Researcher: The target is a bacterial rhodanese-related sulfurtransferase: MDVLDRIQAWHKAQCERGRDLSLGVKIETLKDAPGWNVHIDLAGTPLSGLTLAPYKEGATDKDWLAYRIREDRFEGVGDPTKLHALLYAFLDLAERTMKEQKRLERK

The starting antibody Fv, with heavy (HC) and light (LC) chains each numbered sequentially, is: VH: QVQLVQSGAEVKKPGSSVKVSCKASGGTFSKYAIHWVRQAPGQGLEWMGGILLAYDIIDYNQRFKGRVTITADESTSTAYMELSSLRSEDTAVYYCARGYSYYGFLDYLAYWGQGTLVTVSS VL: DIVMTQTPLSLSVTPGQPASISCRSSQSLLFYDLFSDLHWYLQKPGQSPQLLIYFESNRASGVPDRFSGSGSGTDFTLKISRVEAEDVGVYYCMQTLQSPLTFGQGTKLEIK

Folding the sequences together gives this model.
């Protein structure tokens, strides 16, 4: 399943939970460098309260990405080729987190 | 488990060269940066350079003016640092250290070798 | 080159009391407004340096919660809420925003 289909499905599921409409997914270009800025609000989702320490990878000013989770928000940045990778990183984390929560609830 | 094991202590004469090895285990060797940091007796830490094989990146601190050569051998998971034209001021402990991030060069140094004392004296 | 300046260079602390170490960079260490590329290391006597704090405020695995980091883009602080005998050594800040990687001069922590 394509990353775009997956982020769309994730957002649709959060909307069905009766979420605050001011919270969502923002994908923008960076202001001061070539690249992407991805912010995904987590408040009112199964991921609320999750934190993720900063992660930075890549080797050059043309091949890089970074992301973190704090204050109920996924924050990611990457070079112009990294939109897919940023969304994948979020979706992989979100799907693994929700799967683990369901496992723990099955006591 | 990540482990960095360095070659043993060396005593060298001024004007000669030294080559220190650093064997890394734990993870895919070519995908993590290996850096070299030295510490003269009673002094602070000084970055010498680093290598990230997966991207063919080798970078040096210009303070060493081309006296440092960093190489690596993926087949043995070993990085090397060679310092030439040794002076008494090069007496120091030489550390290798590995980054944390996959494919990251400018990264914090998460894992450190035990250090190699190089003594330069006549 | 980014210059990292630590203060104090030496600190003598009574066990159980707090300690605070400052690190200042010659330019901002913010990486695209996400976090600061500032890390802290402890070198205990006779040992290799070990990571304490990465990206300003994140404790490395196994580091006690009495250690905390904070800062702005150029001014950073490492705090120890209650100093213990095992905390003796030299503390270094280091930046990874750009090459060359640079360390502060070190702060030696001793027990009174």
């Amino acid at each position: 399943m394509d990353v775009l289909d997956r982020i769309q499905a994730w957002h649709k599921a959060q909307c069905e939970r009766g979420r605050d409409l001011s919270l969502g997914v923002k994908i923008e270009t960076l202001k001061d460098a070539p690249g992407w800025n991805v912010h995904i609000d987590l408040a009112g989702t199964p991921l609320s309260g999750l934190t993720l320490a900063p992660y930075k990878e890549g080797a050059t000013d043309k091949d890089w990405l970074a992301y973190r989770i704090r204050e109920d928000r996924f924050e990611g940045v990457g070079d112009p080729t990294k939109l897919h990778a940023l969304l994948y990183a979020f979706l992989d984390l979100a799907e693994r987190t929700m799967k683990e929560q369901k496992r723990l609830e099955r006591k | 488990q990540v482990q960095l094991v360095q070659s043993g202590a060396e005593v060298k004469k001024p004007g000669s060269s030294v080559k220190v090895s650093c064997k890394a285990s734990g993870g895919t060797f070519s995908k993590y940066a290996i850096h070299w940091v030295r510490q003269a007796p009673g002094q602070g830490l000084e970055w010498m350079g680093g290598i990230l094989l997966a991207y063919d990146i080798i970078d040096y601190n210009q303070r060493f003016k081309g006296r440092v050569t960093i190489t690596a051998d993926e087949s043995t998971s070993t990085a090397y640092m060679e310092l030439s034209s040794l002076r008494s001021e090069d007496t120091a402990v030489y550390y290798c250290a590995r980054g944390y991030s996959y494919y990251g060069f400018l990264d914090y140094l998460a894992y450190w070798g035990q250090g190699t004392l190089v003594t330069v004296s006549s | 080159d980014i210059v990292m300046t630590q203060t104090p260079l030496s600190l003598s602390v009574t066990p159980g009391q707090p300690a605070s170490i400052s690190c200042r960079s010659s330019q901002s260490l913010l990486f695209y407004d996400l976090f600061s590329d500032l890390h802290w290391y402890l070198q205990k006597p006779g040992q290799s340096p070990q990571l304490l704090i990465y990206f300003e405020s994140n404790r490395a695995s196994g580091v006690p919660d009495r250690f905390s980091g904070s800062g702005s883009g150029t001014d950073f602080t490492l705090k120890i809420s209650r100093v213990e005998a095992e905390d003796v050594g030299v503390y270094y800040c280091m930046q990874t925003l750009q090459s060359p990687l640079t360390f502060g001069q070190g702060t030696k922590l001793e027990i009174k």

Modeller: Every structure and outcome here is computed, with nothing measured in a lab.

Researcher: HC Y103 makes a backbone hydrogen bond with target G58, and LC F31 rests against target K56, W64 and A66. Do HC Y103->Q and LC F31->W together improve or spoil binding?

Modeller: They are predicted to spoil it, so the start remains our baseline. No reliable bound arrangement emerges, and neither mutation can be singled out.

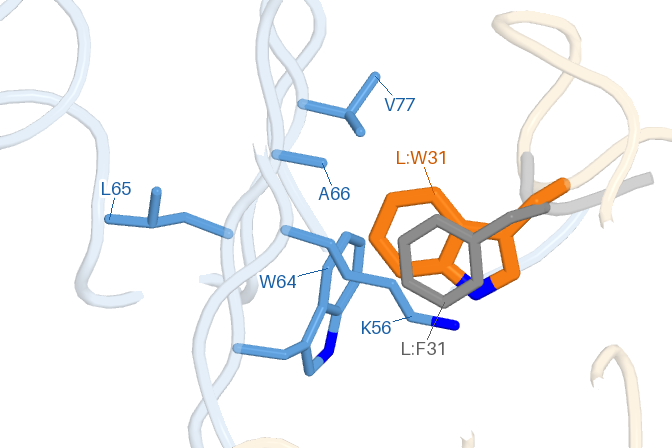
LC F31->W, with the old side chain gray, the new one orange, and target K56, W64, A66 and V77 blue. Each close-up shows one of several predicted models, with close polar atoms joined by dashes; the discussion ignores those that don't recur across predictions.

Researcher: HC Y55 contacts target A59 and hydrogen-bonds to D63. What does HC Y55->L do?

Modeller: Predicted binding holds steady, and the baseline stays. Leucine only grazes those residues, but a new hydrogen bond from the HC Y102 backbone to target Y55 may compensate.

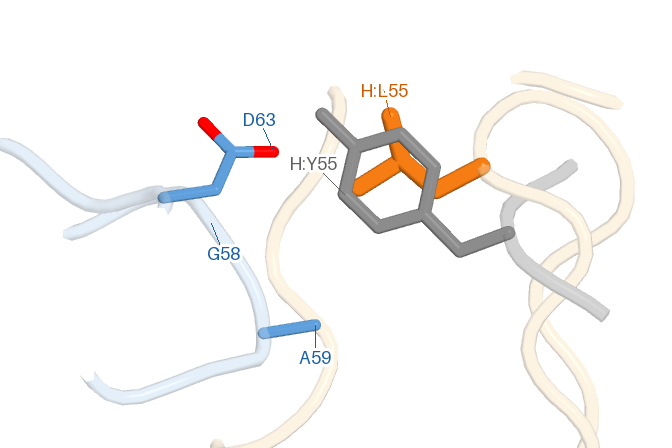
HC Y55->L beside target G58, A59 and D63.

Researcher: Back at the patch of target K56, W64 and A66, what's LC F31->E alone likely to do?

Modeller: Likely diminish binding sharply, so phenylalanine stays. The complex becomes uncertain. Presumably a carboxylate suits this largely nonpolar patch poorly, despite the lysine.

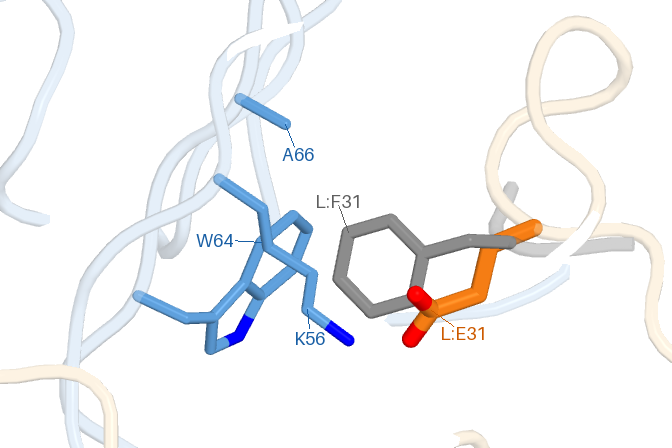
LC F31->E laid onto the earlier design's pose, with target K56, W64 and A66.

Researcher: LC N58 just brushes target A53 and P54. Does LC N58->F help or hurt?

Modeller: It improves predicted binding and joins the baseline. Phenylalanine settles against both residues, whose nonpolar surfaces probably suit a ring better than an amide. The LC D33 backbone also gains a hydrogen bond to target R70.

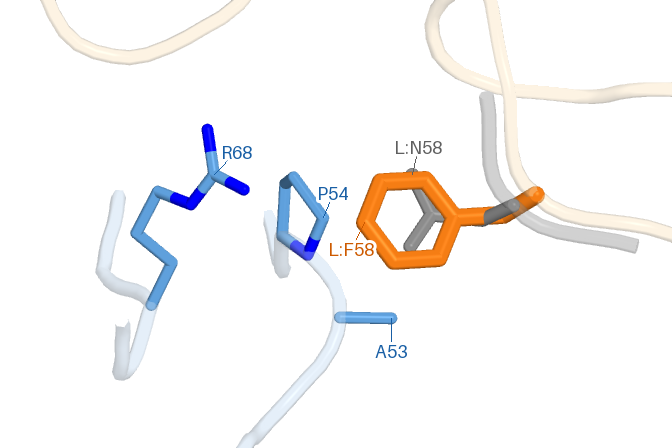
LC N58->F with target A53, P54 and R68.

Researcher: LC Q98 has no consistent target contact. What does LC Q98->K do?

Modeller: It strengthens modelled binding and is kept. Lysine makes no lasting contact either, so the contacts don't explain the gain.

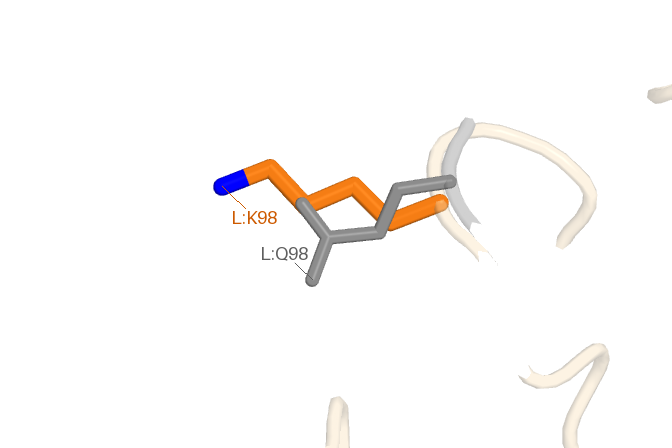
LC Q98->K, with no target residue close enough to draw.

Researcher: LC D33 now has that backbone bond to target R70. What's LC D33->I likely to do?

Modeller: Likely diminish binding, so aspartate stays. Isoleucine reaches target L30, while LC Y32 loses it and LC L34 picks up target V77. The R70 bond disappears, suggesting an unhelpful loop shift.

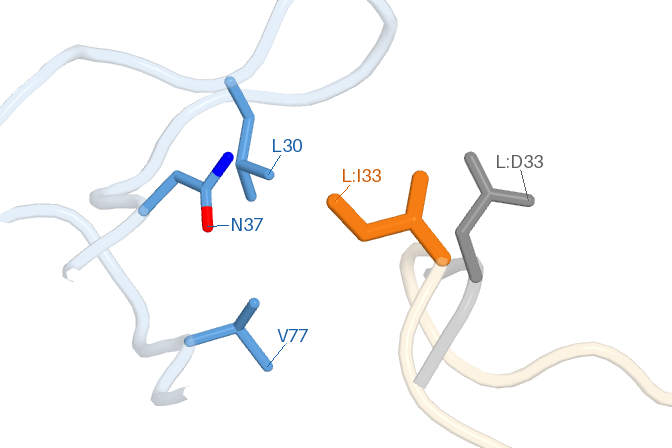
LC D33->I near target L30, N37 and V77.

Researcher: HC I57 lies against target A59, and the LC T96 backbone hydrogen-bonds to target K56. Do HC I57->V and LC T96->S improve or spoil binding?

Modeller: They improve it in the prediction, and both carry forward. Valine only skims A59, serine keeps the bond, and LC L34 trades target Y67 for V77. Smaller side chains may ease the fit, but their effects aren't separated.

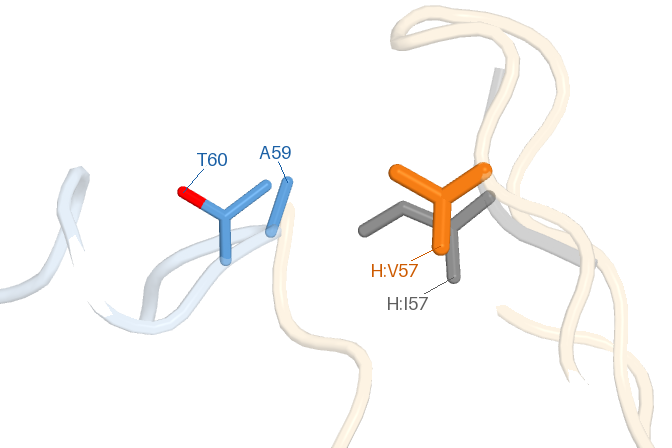
HC I57->V beside target A59 and T60.

Researcher: LC L34 touches target A66, R68, E75 and V77, its backbone bonding to R68. LC F58 covers target A53 and P54. What do LC L34->I and LC F58->D do?

Modeller: They greatly weaken predicted binding and are dropped. No dependable complex emerges. Isoleucine's branching near the backbone could fit badly, or aspartate could forfeit the ring's nonpolar packing.

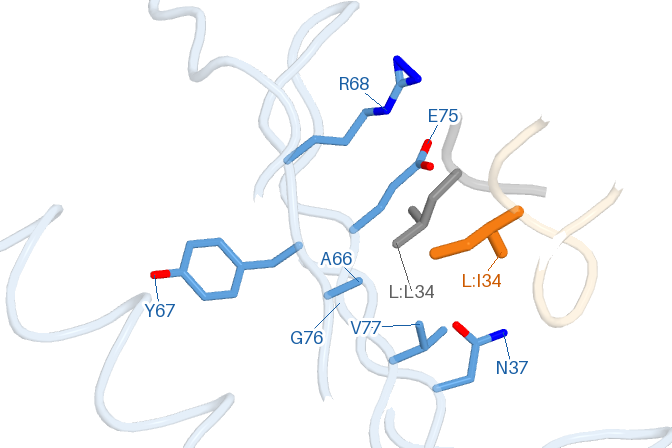
LC L34->I among target A66, R68, E75 and V77.

Researcher: LC F55 sits against target P54. What's LC F55->I likely to do?

Modeller: Likely diminish binding greatly, so the baseline stands. The binder's placement becomes uncertain. Aromatic rings stack well on proline, and a branched aliphatic group may be a poor substitute.

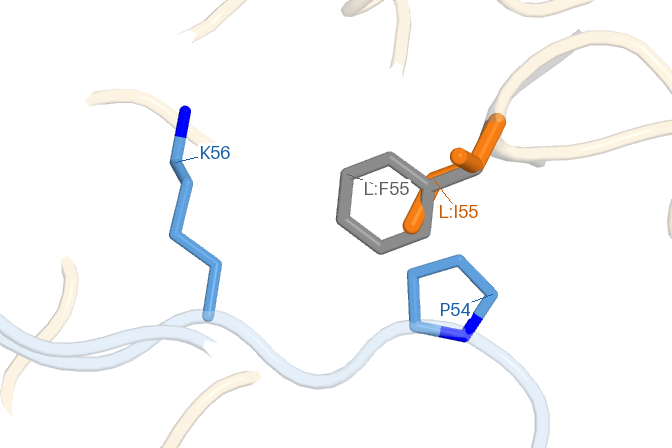
LC F55->I with target P54 and K56.

Researcher: HC L52 contacts target A59. Does HC L52->W improve or spoil binding?

Modeller: It is expected to spoil it, so leucine stays. Tryptophan adds target G58, and HC Y103 reaches target E57. Those extra contacts don't explain the loss, though the bulk may be awkward to accommodate.

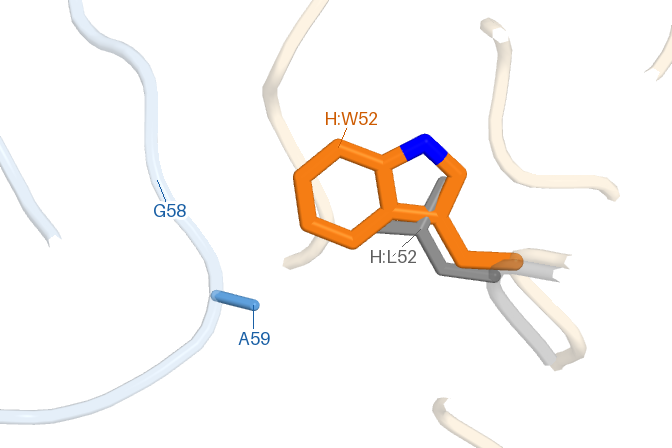
HC L52->W beside target G58 and A59.

Researcher: Neither HC G99 nor LC S57 consistently touches the target. What do HC G99->H and LC S57->D do?

Modeller: They strengthen computed binding, and both enter the baseline. Histidine makes no lasting contact, while aspartate forms a salt bridge with target R70. LC D37 and F55 close against target K56, and HC Y103 against target E57. Hydrogen bonds from HC S101 to target K56 and LC D33 to target R70 disappear, as does LC Y32's contact with target V77. The charge pair plausibly helps, but this step doesn't isolate it.

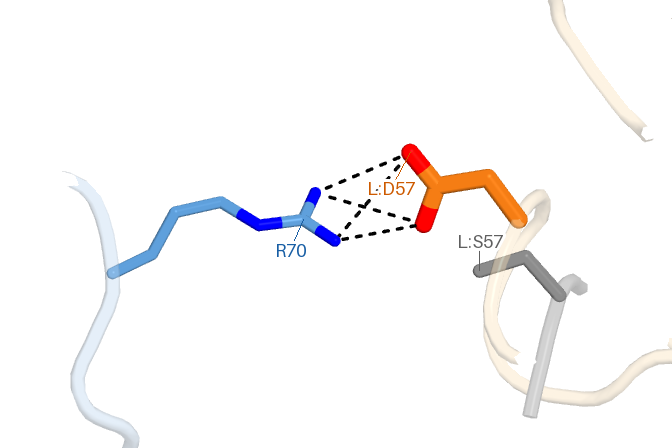
LC S57->D with target R70.

Researcher: In the framework, LC Y54 leans on target A53. What's LC Y54->A likely to do?

Modeller: Likely diminish binding, so tyrosine remains. Alanine loses the contact and LC F58 leaves target R70, although LC L34 gains target A66 and Y67. The tyrosine may also brace the neighbouring loop.

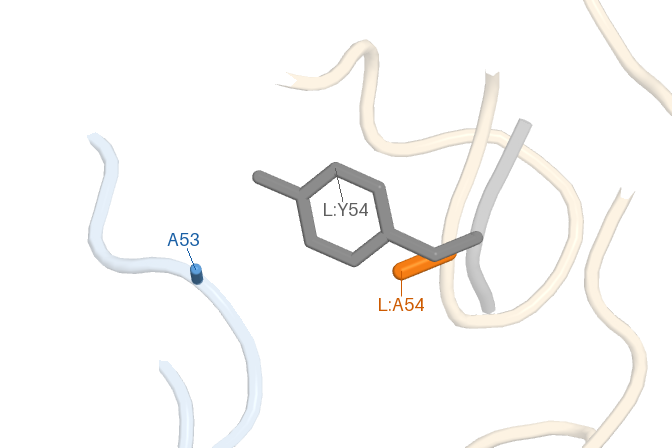
LC Y54->A near target A53.

Researcher: HC S101 touches target Y55. Does HC S101->K help or hurt?

Modeller: It seems to do neither in the prediction, so serine stays. Lysine keeps the contact, perhaps through its hydrocarbon stem, and finds no charged partner.

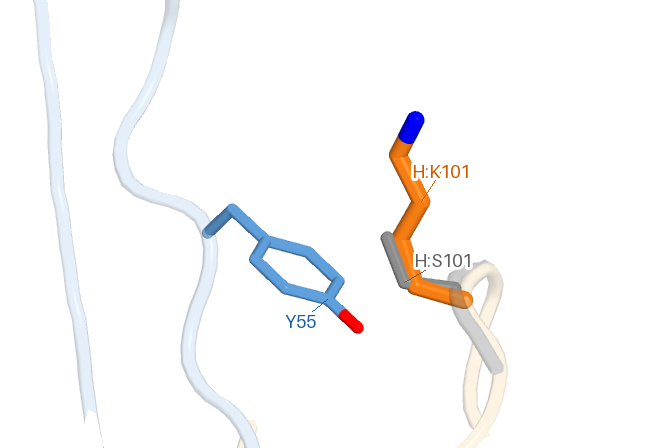
HC S101->K beside target Y55.

Researcher: HC Y55 now meets target G58 and A59, while LC F58 spans target T51, A53, P54 and R70. What do HC Y55->L and LC F58->R do?

Modeller: They weaken predicted binding severely, and neither is kept. Leucine retains only G58. Arginine keeps A53 and P54 but approaches the positive target R68, and LC L34 gains target A66. Since the leucine was tolerated on an earlier baseline, arginine's repulsion and reduced packing are the likelier causes.

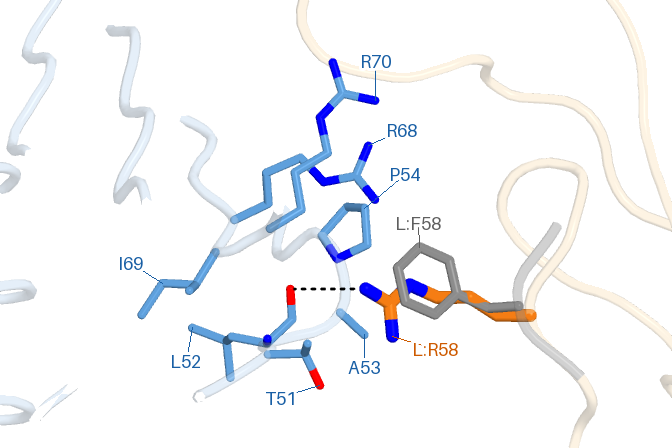
LC F58->R among target T51, A53, P54, R68 and R70.

Researcher: HC F105 contacts target A59 and bonds backbone to backbone with G58. HC D107 grazes target K56. What are HC F105->I and HC D107->N likely to do?

Modeller: Likely diminish binding, so both are dropped. Isoleucine preserves those contacts, and asparagine hydrogen-bonds to K56's backbone. HC Y55 gains target D63 and LC Y32 gains target V77, but HC S101 loses target Y55 and LC F55 loses target K56. Removing either the ring or the negative charge near that lysine could be responsible.

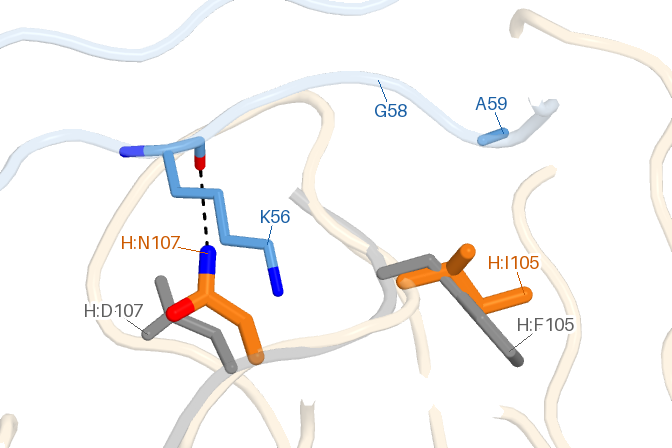
HC F105->I and HC D107->N with target K56, G58 and A59.

Researcher: LC F35 and F55 both press against target P54 and K56, with F35 also reaching A66. Do LC F35->I and LC F55->Y improve or spoil binding?

Modeller: They spoil modelled binding, so both phenylalanines stay. Both replacements lose K56 while keeping their other contacts, and LC D37 stops packing against it too. HC S101 loses target Y55 and LC F58 loses target T51, though LC L34 gains target A66 and G76. A looser enclosure around the lysine may be the cost of this pair.

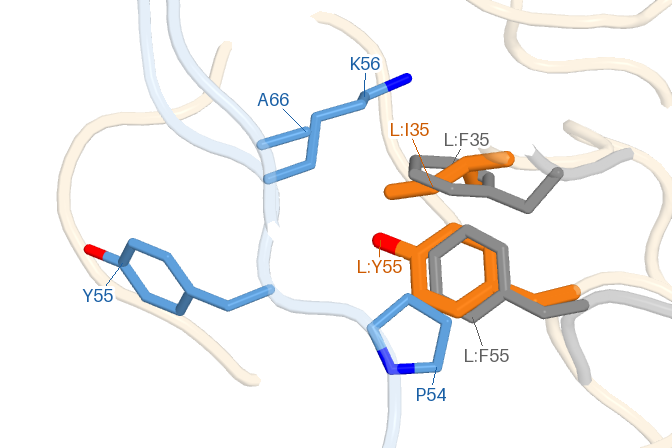
LC F35->I and LC F55->Y with target P54, Y55, K56 and A66.

Researcher: With HC Y55 still against target G58 and A59, what does HC Y55->K do?

Modeller: Nothing notable is predicted, and tyrosine stays. Lysine exchanges that packing for a salt bridge with target D63, apparently an even trade.

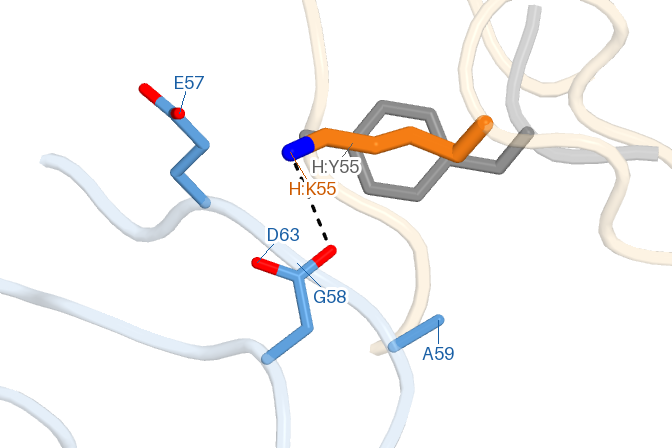
HC Y55->K near target G58, A59 and D63.

Researcher: Which design ranks highest overall?

Modeller: The one combining HC I57->V and G99->H with LC S57->D, N58->F, T96->S and Q98->K. It has a confidently modelled interface and far better predicted binding than the start: VH: QVQLVQSGAEVKKPGSSVKVSCKASGGTFSKYAIHWVRQAPGQGLEWMGGILLAYDVIDYNQRFKGRVTITADESTSTAYMELSSLRSEDTAVYYCARHYSYYGFLDYLAYWGQGTLVTVSS VL: DIVMTQTPLSLSVTPGQPASISCRSSQSLLFYDLFSDLHWYLQKPGQSPQLLIYFEDFRASGVPDRFSGSGSGTDFTLKISRVEAEDVGVYYCMQSLKSPLTFGQGTKLEIK

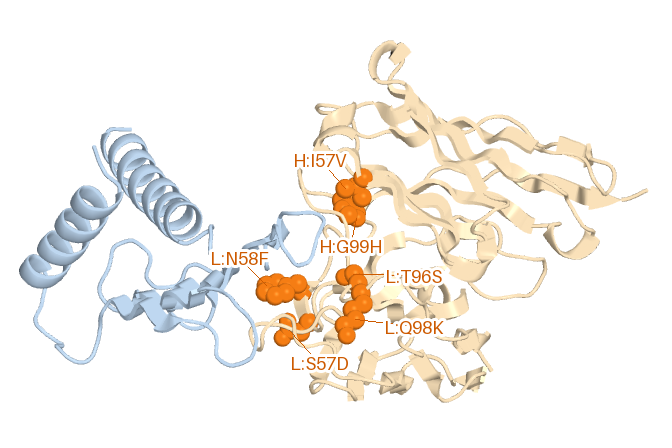
The whole final complex, with the target pale blue, the binder pale orange and side chains that differ from the start as orange spheres.

Researcher: What does this target want from a binder?

Modeller: The predictions favor enclosing target K56, with rings at LC 31, 35 and 55, a salt bridge from LC D37, and backbone hydrogen bonds from HC L106 and LC S96. Around target A53 and P54 they favor the aromatics LC Y54, F55 and F58. Aspartate at LC 57 complements target R70, and LC L34 lies across target R68, E75 and V77. The backbones of HC Y103 and F105 hold target G58, while HC 55 and 101 tolerate the replacements tried.

They argue against glutamate at LC 31, isoleucine at LC 33, tryptophan at HC 52, and removing the rings at LC 54 or 55. Either charge at LC 58 also looks unfavorable, though that rests on paired mutations.